# A nanobody against a MIP18 family-like domain

How can a binder cover greasy side chains while satisfying the charges and backbone groups right beside them? That is the problem posed by this site on a MIP18 family-like domain-containing protein, where helical surface adjoins a loop and glutamates lie among hydrophobic residues.

Target sequence: MEQMQQVNPLLEYLKEVYDPELGVNIVDLGLVYEVQEEPERVSVRMTLTTPGCPLHDTILGAVKWVLQEHTDHKDVDVQLVWEPQWSPDMMSKEAKEMLGYF

Starting nanobody (VHH): QVQLVESGGGLVQAGGSLRLSCAASGITISDYDMGWYRQAPGKERELVAGISIVLDRTYYADSVKGRFTISRDNAKNTVYLQMNSLKPEDTAVYYCAAAPPGVRRPKYWGQGTQVTVSS

A model of the two together, with the target as the first chain:
């Protein structure tokens, strides 16, 4: 679902993080629910396609590193959540086309 | 201090082969997603081939699939690019790069090695 929001530059940075199994960045997969810069840290609320994903540590580590590199914040708080549950409808149009969802 | 040192570039006739090497020091290549990029004059740098350490997968740009092969030798801390059936359009500076796992933005770059393919 396309959201009518202001452009968030933190979301653009997170396009550098990809799911190694799917080969698609986590923003286009719809895995990032919220990201914001706070006075003393960057906060991220995100999910994974399945709760038992073996790529968990890789993806979360990549998110932290990318945000640390693009901002001046050493403190990046990545919160992994399971509500709302991810579904393919959360993917961008481009990602749905790449992965065969219409 | 981290160094990526490319070698093996040069002048080769179309249809020929070259093998590029990237010797790494200051990092262990098995901890990184290693890749080869190239930049032709007047063009942006593009990823040509990569090895993701997660799921042990390789990536190739469409323009080089079936002709180029990326590989690594962890004991020598070295990454290779075997380039076969070279075309003039493969002419570029080739760069070795290392990125954190799951990231498509390299942290470390080599200085590059020139590959020139003549008609």
């Amino acid at each position: 679902m396309e959201q009518m929001q202001q452009v968030n530059p933190l979301l653009e940075y997170l396009k550098e993080v990809y799911d190694p199994e799917l080969g698609v960045n986590i923003v286009d997969l719809g895995l990032v629910y919220e990201v914001q810069e706070e006075p003393e840290r960057v906060s991220v609320r995100m999910t994974l396609t399945t709760p038992g994903c073996p790529l968990h540590d890789t993806i979360l580590g990549a998110v932290k590193w990318v945000l640390q590199e693009h901002t001046d914040h050493k403190d990046v708080d990545v919160q992994l959540v399971w509500e709302p549950q991810w579904s393919p409808d959360m993917m961008s149009k481009e990602a749905k086309e790449m992965l065969g969802y219409f | 201090q981290v160094q990526l040192v490319e070698s093996g570039g040069g002048l080769v006739q179309a249809g020929g082969s070259l093998r590029l090497s990237c010797a790494a020091s200051g990092i262990t290549i098995s901890d990184y997603d290693m890749g080869w990029y190239r930049q032709a004059p007047g063009k942006e740098r593009e990823l040509v081939a990569g090895i993701s350490i997660v799921l042990d997968r390789t990536y190739y740009a469409d323009s080089v699939k079936g002709r180029f092969t990326i590989s690594r030798d962890n004991a020598k801390n070295t990454v290779y690019l075997q380039m076969n059936s070279l075309k003039p359009e493969d002419t570029a500076v080739y760069y070795c790069a290392a990125a954190p796992p799951g990231v498509r933005r390299p942290k470390y770059w080599g200085q590059g090695t020139q590959v020139t393919v003549s008609s």

The structures and binding effects described here are a model's informed guesses, and none has been measured. Numbering runs sequentially along each chain, without an antibody scheme. Each mutant makes one swap in the nanobody and is compared with the template, the best design so far.

## CDR3 and CDR1 facing the target's Glu16, Tyr18 and Trp65

Arg105Met replaces a CDR3 arginine that lies against the target's Glu16 and forms a salt bridge with it. The swap is predicted to be neutral, and the template stays. Methionine finds no stable contact, while the binder's Leu55 picks up the target's Pro20. The salt bridge apparently contributes little, perhaps because water competes for both charges.

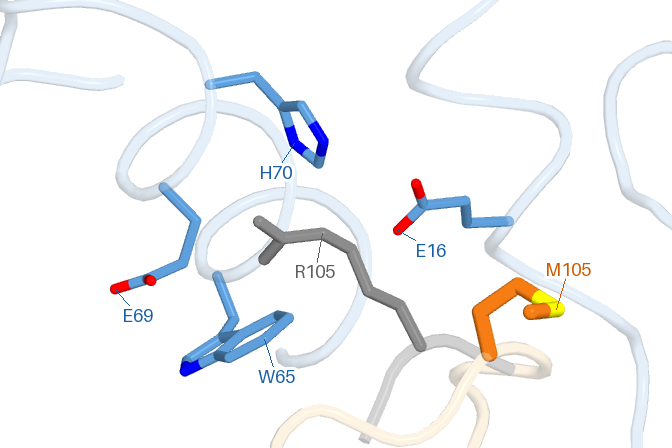
Arg105Met beside the target's Glu16, Trp65, Glu69 and His70, with the old side chain in gray, the new one in orange and target residues in blue. Throughout, dashed lines are the polar contacts of just the one model drawn; the discussion ignores those that don't recur across predictions.

Val103, also in CDR3, nestles against Ala62, Trp65 and Val66 on a target helix. With Val103Phe, the modelled interaction gets much weaker. The mutant cannot be placed reliably on the target, which suggests that a phenyl ring is too large for this hydrophobic recess.

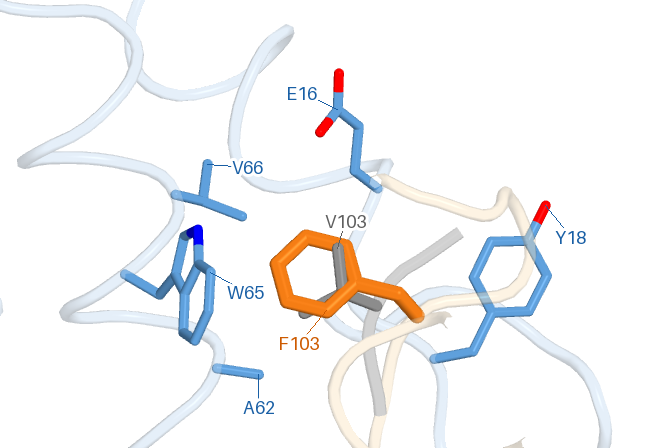
Val103Phe with the target's Glu16, Tyr18, Ala62, Trp65 and Val66.

In CDR1, Asp33Tyr removes a carboxylate that hydrogen-bonds to the target's Tyr18. This mutant underperforms badly in silico and is set aside. Its binding geometry is uncertain too, so the cause can only be guessed: a second aromatic ring may crowd Tyr18.

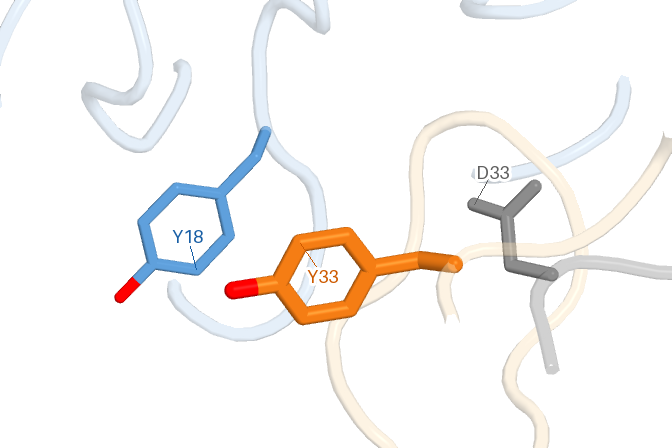
Asp33Tyr near the target's Tyr18.

## Along the target's Glu16–Glu21 stretch

The binder's Leu55, in CDR2, rests on the target's Glu21 and on the target's own Leu55. Changing it with Leu55Arg leaves the modelled interaction about as strong as before. Arginine forms a salt bridge with Glu21, but the leucine's packing goes, as does the contact between the binder's Val54 and the target's Thr58. Gain and loss seem to cancel, and leucine is kept.

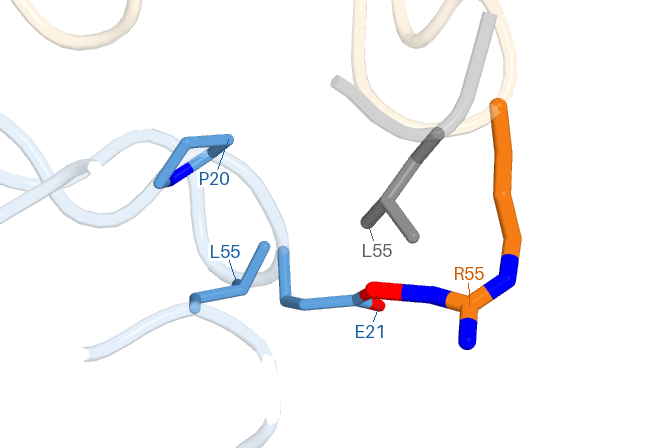
Leu55Arg in the binder, with the target's Pro20, Glu21 and Leu55.

Gly102Ile adds a side chain where CDR3 makes a backbone-to-backbone hydrogen bond with the target's Tyr18. In silico the mutant performs on a par with the template, which stands. Isoleucine keeps the bond and reaches the target's Val17, Pro20, Thr58, Ile59 and Ala62. Meanwhile the binder's Val54 loses Thr58, and its Leu55 shifts from Glu21 toward Pro20, so the extra packing may come at the cost of displacing CDR2.

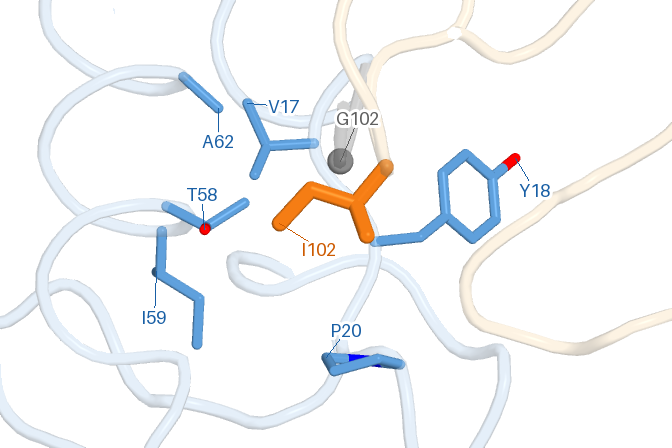
Gly102Ile among the target's Val17, Tyr18, Pro20, Thr58, Ile59 and Ala62.

Arg104 of CDR3 pairs its backbone with that of the target's Glu16 and lays its side chain on Tyr18. Arg104Leu is predicted to be neutral and is not adopted. Leucine preserves the backbone bond and leans on both residues. Elsewhere, the binder's Lys107 gains a salt bridge to the target's Glu69, and the binder's Leu55 touches Pro20. Backbone pairing and a nonpolar surface for Tyr18 probably matter more here than charge.

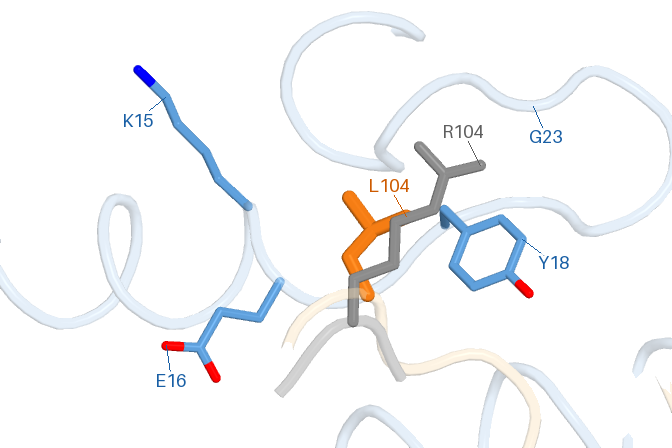
Arg104Leu with the target's Lys15, Glu16, Tyr18 and Gly23.

## From the target's Trp65 helix to its Pro20 loop

Pro100Phe changes a CDR3 proline that sits against the target's Trp65. The mutant outperforms the template in silico and takes its place. Phenylalanine spreads over Gly61, Ala62 and Trp65, where the small residues likely leave room for a ring to lie on the helix. The binder's Lys107 bridges to Glu69 and its Leu55 meets Pro20, though both also happen in mutants with no predicted gain. The binder's Asp33 loses its bond to Tyr18, which thus appears dispensable.

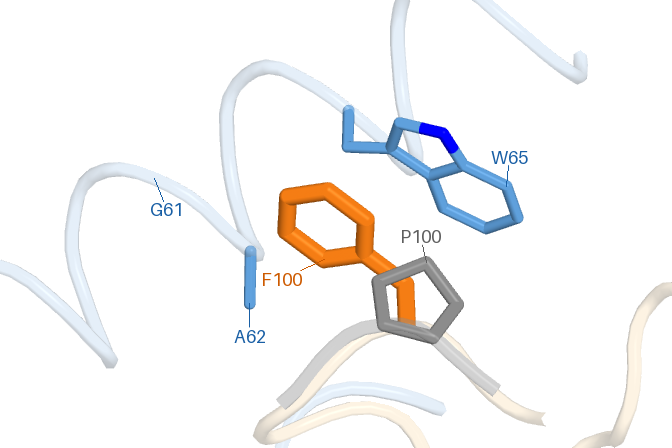
Pro100Phe against the target's Gly61, Ala62 and Trp65.

On this template, Gly102His puts an imidazole on the residue whose backbone binds the target's Tyr18. The swap is predicted to be strongly deleterious. Histidine retains that bond, adds hydrogen bonds to the Tyr18 backbone and to Thr58, and presses on Pro20, Thr58 and Ile59. The binder's Val54 again loses Thr58, but it does so with isoleucine as well. A likelier culprit is burial of a rigid, polar ring in a largely nonpolar space.

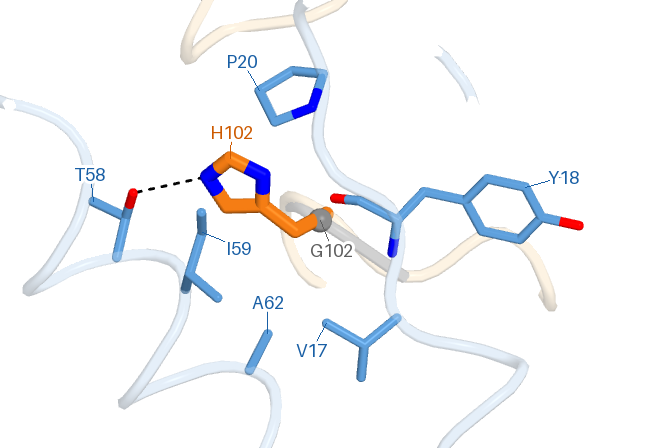
Gly102His among the target's Val17, Tyr18, Pro20, Thr58, Ile59 and Ala62.

Arg57 of CDR2 forms a salt bridge with the target's Glu21. After Arg57Trp the modelled interaction gets weaker, so arginine stays. The indole only grazes Pro20 and Glu21, and the binder's Leu55 moves from Pro20 to the target's Leu55. Tryptophan seems to give up a useful charge pair without finding a surface to cover.

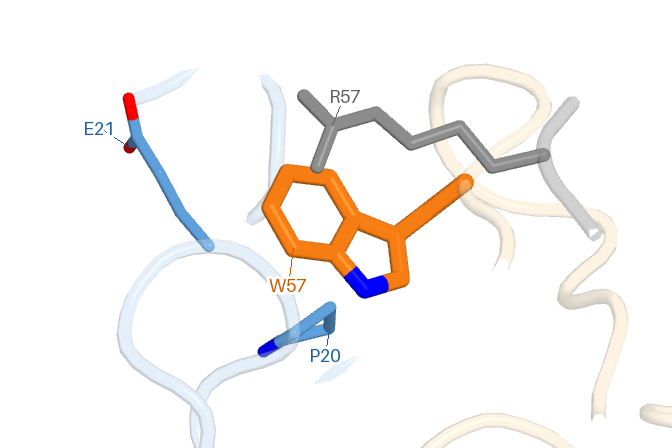
Arg57Trp beside the target's Pro20 and Glu21.

Val54Ile adds a single carbon to a CDR2 residue that contacts the target's Pro20, Leu55 and Thr58. The mutant falls far short of the template in silico. Isoleucine touches the same residues, and the binder's Asp33 regains its bond to Tyr18, so the contacts do not explain the drop. The spot may simply have no spare room.

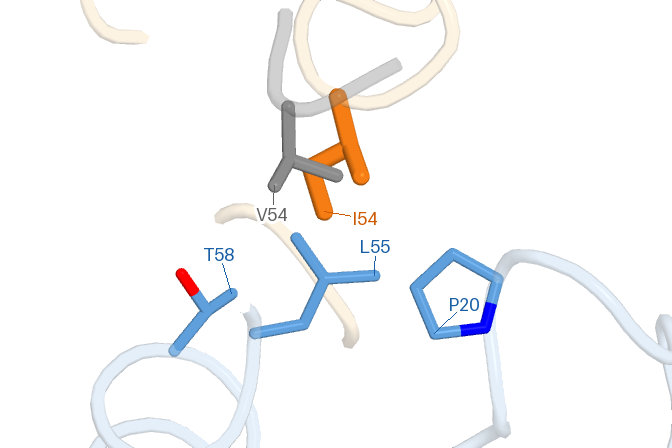
Val54Ile with the target's Pro20, Leu55 and Thr58.

## The target's Glu16 edge and Thr58 patch

In the current template, the binder's Arg105 packs and forms a salt bridge with the target's Glu16, and also hydrogen-bonds to His70. Arg105Ser is predicted to be beneficial, and this mutant becomes the template. Serine hydrogen-bonds to Glu16 through both its backbone and its hydroxyl. A short polar residue probably holds the glutamate at less cost in flexibility than arginine, an arrangement that methionine does not offer.

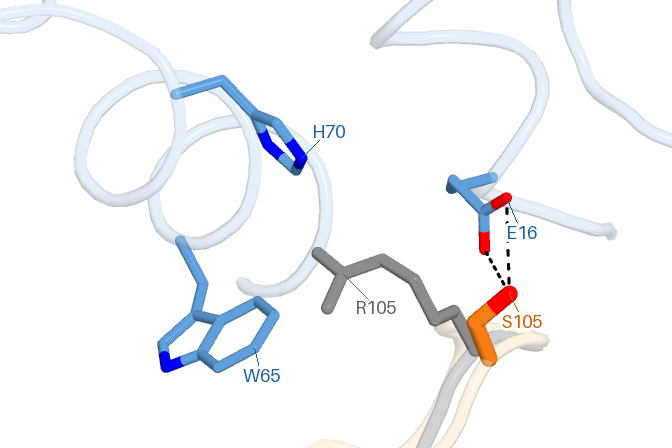
Arg105Ser with the target's Glu16, Trp65 and His70.

Next door, Arg104Tyr alters a residue that pairs with the backbone of the target's Glu16, covers Tyr18 and now hydrogen-bonds to the Gly23 backbone. It underperforms in silico and is dropped. Tyrosine keeps those contacts, adds packing on Glu16 and bonds to the Asn25 backbone. The binder's Asp33 recovers Tyr18, but its Arg57 loses the salt bridge to Glu21. Since leucine is tolerated here, the stiff ring may be shifting the fit more than the missing charge does.

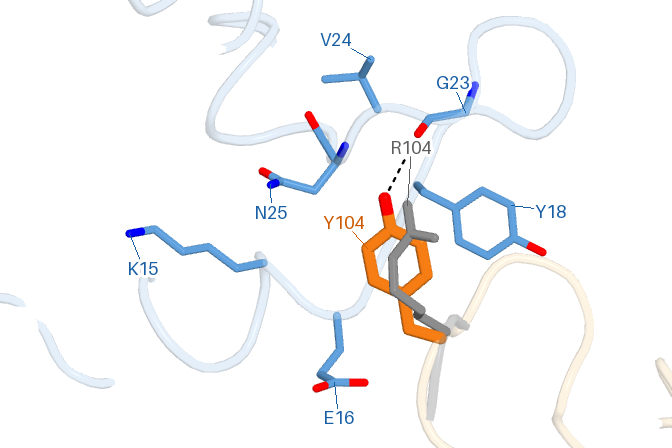
Arg104Tyr with the target's Lys15, Glu16, Tyr18, Gly23, Val24 and Asn25.

Val54Ser shrinks the CDR2 side chain lying on the target's Pro20, Leu55 and Thr58. The modelled interaction is essentially unchanged, and valine remains. Serine keeps only the Thr58 contact. Together with the isoleucine result, this suggests that overfilling the spot costs much more than underfilling it.

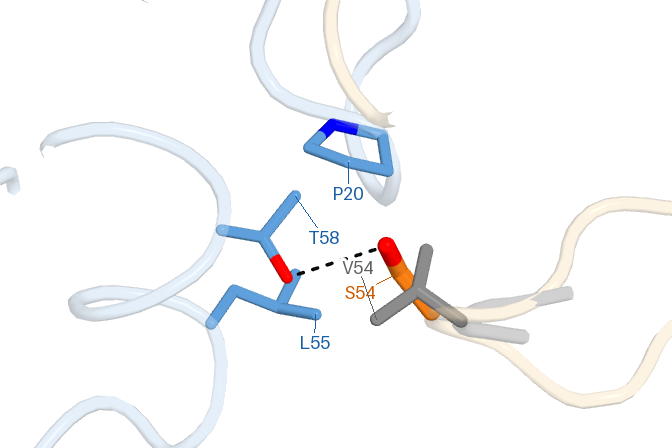
Val54Ser with the target's Pro20, Leu55 and Thr58.

The binder's Ser105 holds the target's Glu16 by backbone and side-chain hydrogen bonds. Ser105Leu is predicted to be deleterious, so serine is retained. Like methionine, leucine makes no lasting contact with the target. Its nonpolar side chain cannot donate a hydrogen bond to the carboxylate, which likely accounts for the loss.

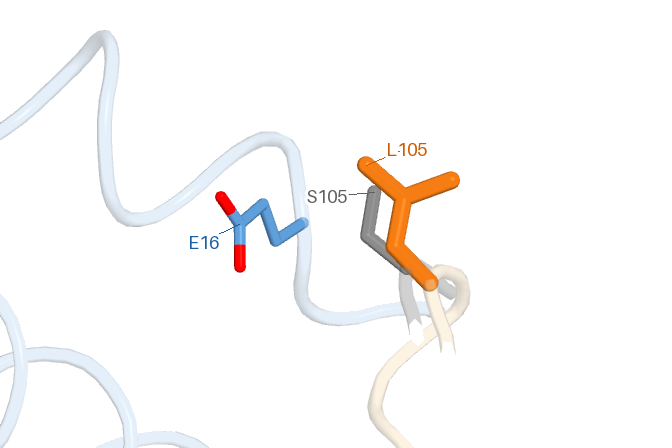
Ser105Leu beside the target's Glu16.

## The CDR3 tip and neighbouring CDR2

Gly102Pro introduces a ring into the binder backbone where it bonds to the target's Tyr18. The modelled interaction becomes far weaker, with no trustworthy arrangement of the complex. Proline lacks an amide hydrogen and restricts backbone angles, and either property could disrupt the pairing with Tyr18.

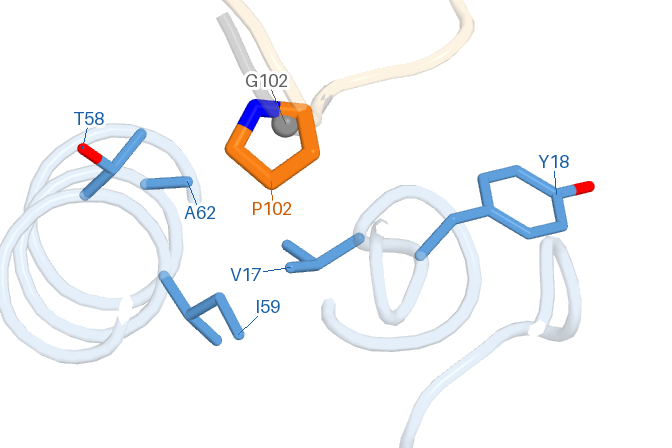
Gly102Pro with the target's Val17, Tyr18, Thr58, Ile59 and Ala62.

Val103Ile lengthens the binder side chain seated among the target's Ala62, Trp65 and Val66. The mutant underperforms the template in silico. Its contact partners are unchanged and give no explanation, but a recess already filled by valine would fit both this result and the larger penalty for phenylalanine.

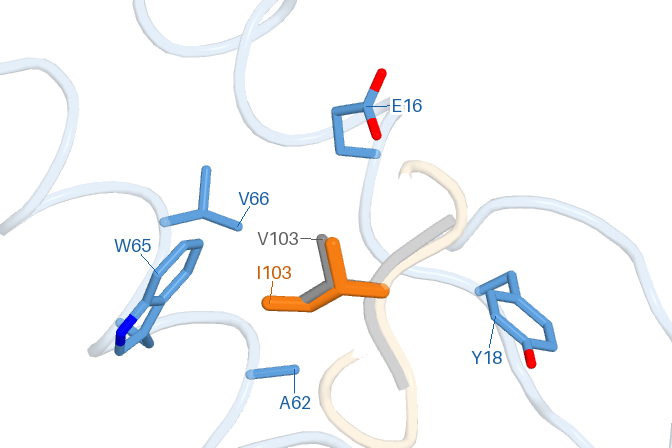
Val103Ile with the target's Glu16, Tyr18, Ala62, Trp65 and Val66.

With Gly102Asn, the binder residue that backbone-pairs with the target's Tyr18 acquires a small polar side chain. The prediction is deleterious, and glycine stays. Asparagine preserves the backbone bond and touches Pro20, while the binder's Asp33 bonds to Tyr18 again. Its amide finds no hydrogen-bond partner on the target, so, as with histidine, burying polar atoms is the probable cost.

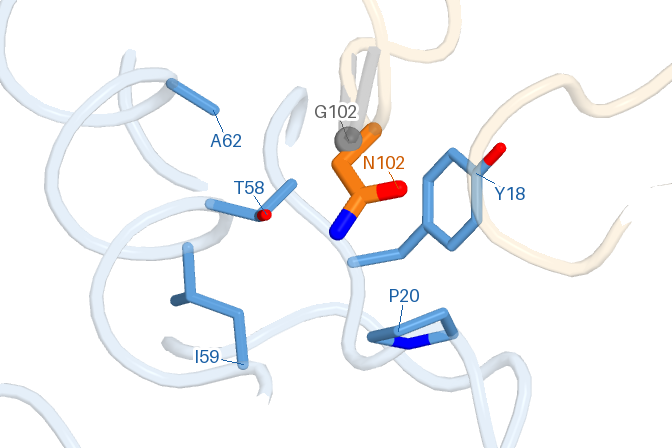
Gly102Asn with the target's Tyr18, Pro20, Thr58, Ile59 and Ala62.

Ser52 in CDR2 has no persistent contact with the target. Under Ser52Ile the modelled interaction gets stronger, and the swap joins the template. Isoleucine just brushes the target's Tyr18 and Pro20, and the binder's Leu55 lets go of Glu21. Such light contact hardly explains the gain, although the side chain may shield the interface from water or steady CDR2.

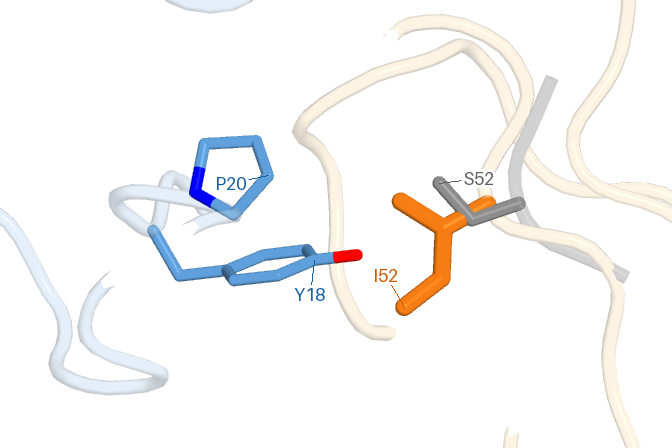
Ser52Ile near the target's Tyr18 and Pro20.

Val103His places a polar ring where the binder's valine meets the target's Ala62, Trp65 and Val66. This swap is predicted to be highly deleterious and is not kept. Histidine loses Val66, and the disturbance spreads: the binder's Val54, Phe100 and Lys107 part from Thr58, Ala62 and Trp65, respectively. New packing of the binder's Leu55 on the target's Leu55, and of Arg104 on Glu16, does not compensate. The ring is likely both too large and too polar for the recess.

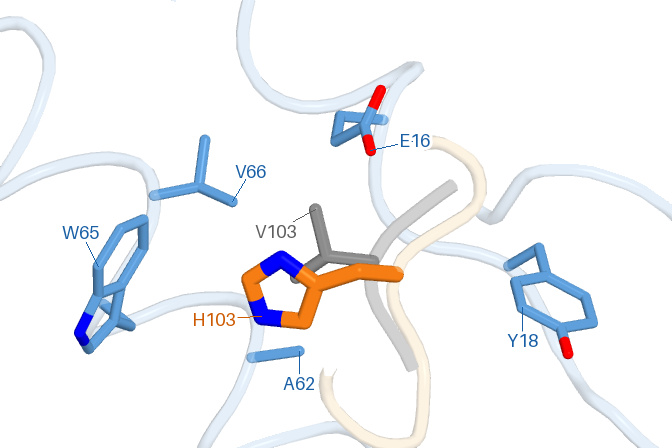
Val103His with the target's Glu16, Tyr18, Ala62, Trp65 and Val66.

## What the target wants

The best design combines Pro100Phe, Arg105Ser and Ser52Ile. It outperforms the starting nanobody by a wide margin in silico, and its interface is predicted with confidence.

Final sequence: QVQLVESGGGLVQAGGSLRLSCAASGITISDYDMGWYRQAPGKERELVAGIIIVLDRTYYADSVKGRFTISRDNAKNTVYLQMNSLKPEDTAVYYCAAAFPGVRSPKYWGQGTQVTVSS

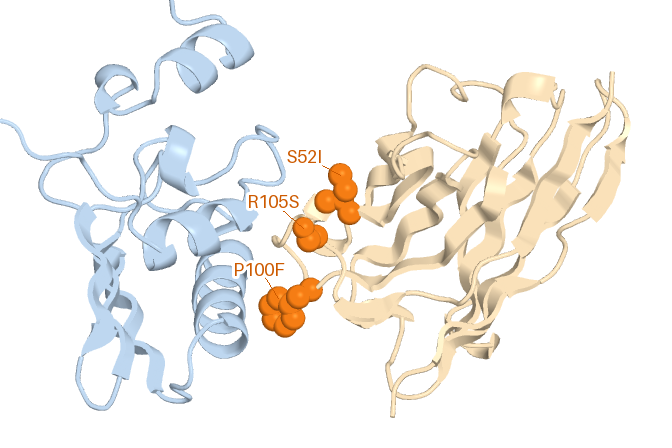
The final complex, with the target in pale blue, the binder in pale orange and side chains that differ from the start as orange spheres.

The predictions favor a CDR3 that pairs its backbone with the target's Tyr18 and Glu16 through positions 102 and 104, while covering the Trp65 helix. Position 100 benefits from an aromatic ring over Ala62 and Trp65, whereas 103 prefers valine to every larger residue tried. Glycine suits 102, and isoleucine is tolerated there on the starting design. Arginine or leucine can cover Tyr18 from 104, and a small hydrogen-bond donor at 105 serves Glu16 best. The binder's Lys107 rounds out this face, lying on Trp65 and pairing with Glu69.

In CDR2, the predictions favor isoleucine at 52, nothing larger than valine at 54, and arginine at 57 to meet the target's Glu21. Position 55 accepts leucine or arginine.

The swaps to avoid, by the same predictions, are added bulk at 54 and 103, proline or polar side chains at 102, nonpolar replacements for Ser105, and large aromatics at 33, 57 and 104. At this site, additional contacts alone are a poor guide to a stronger modelled interaction.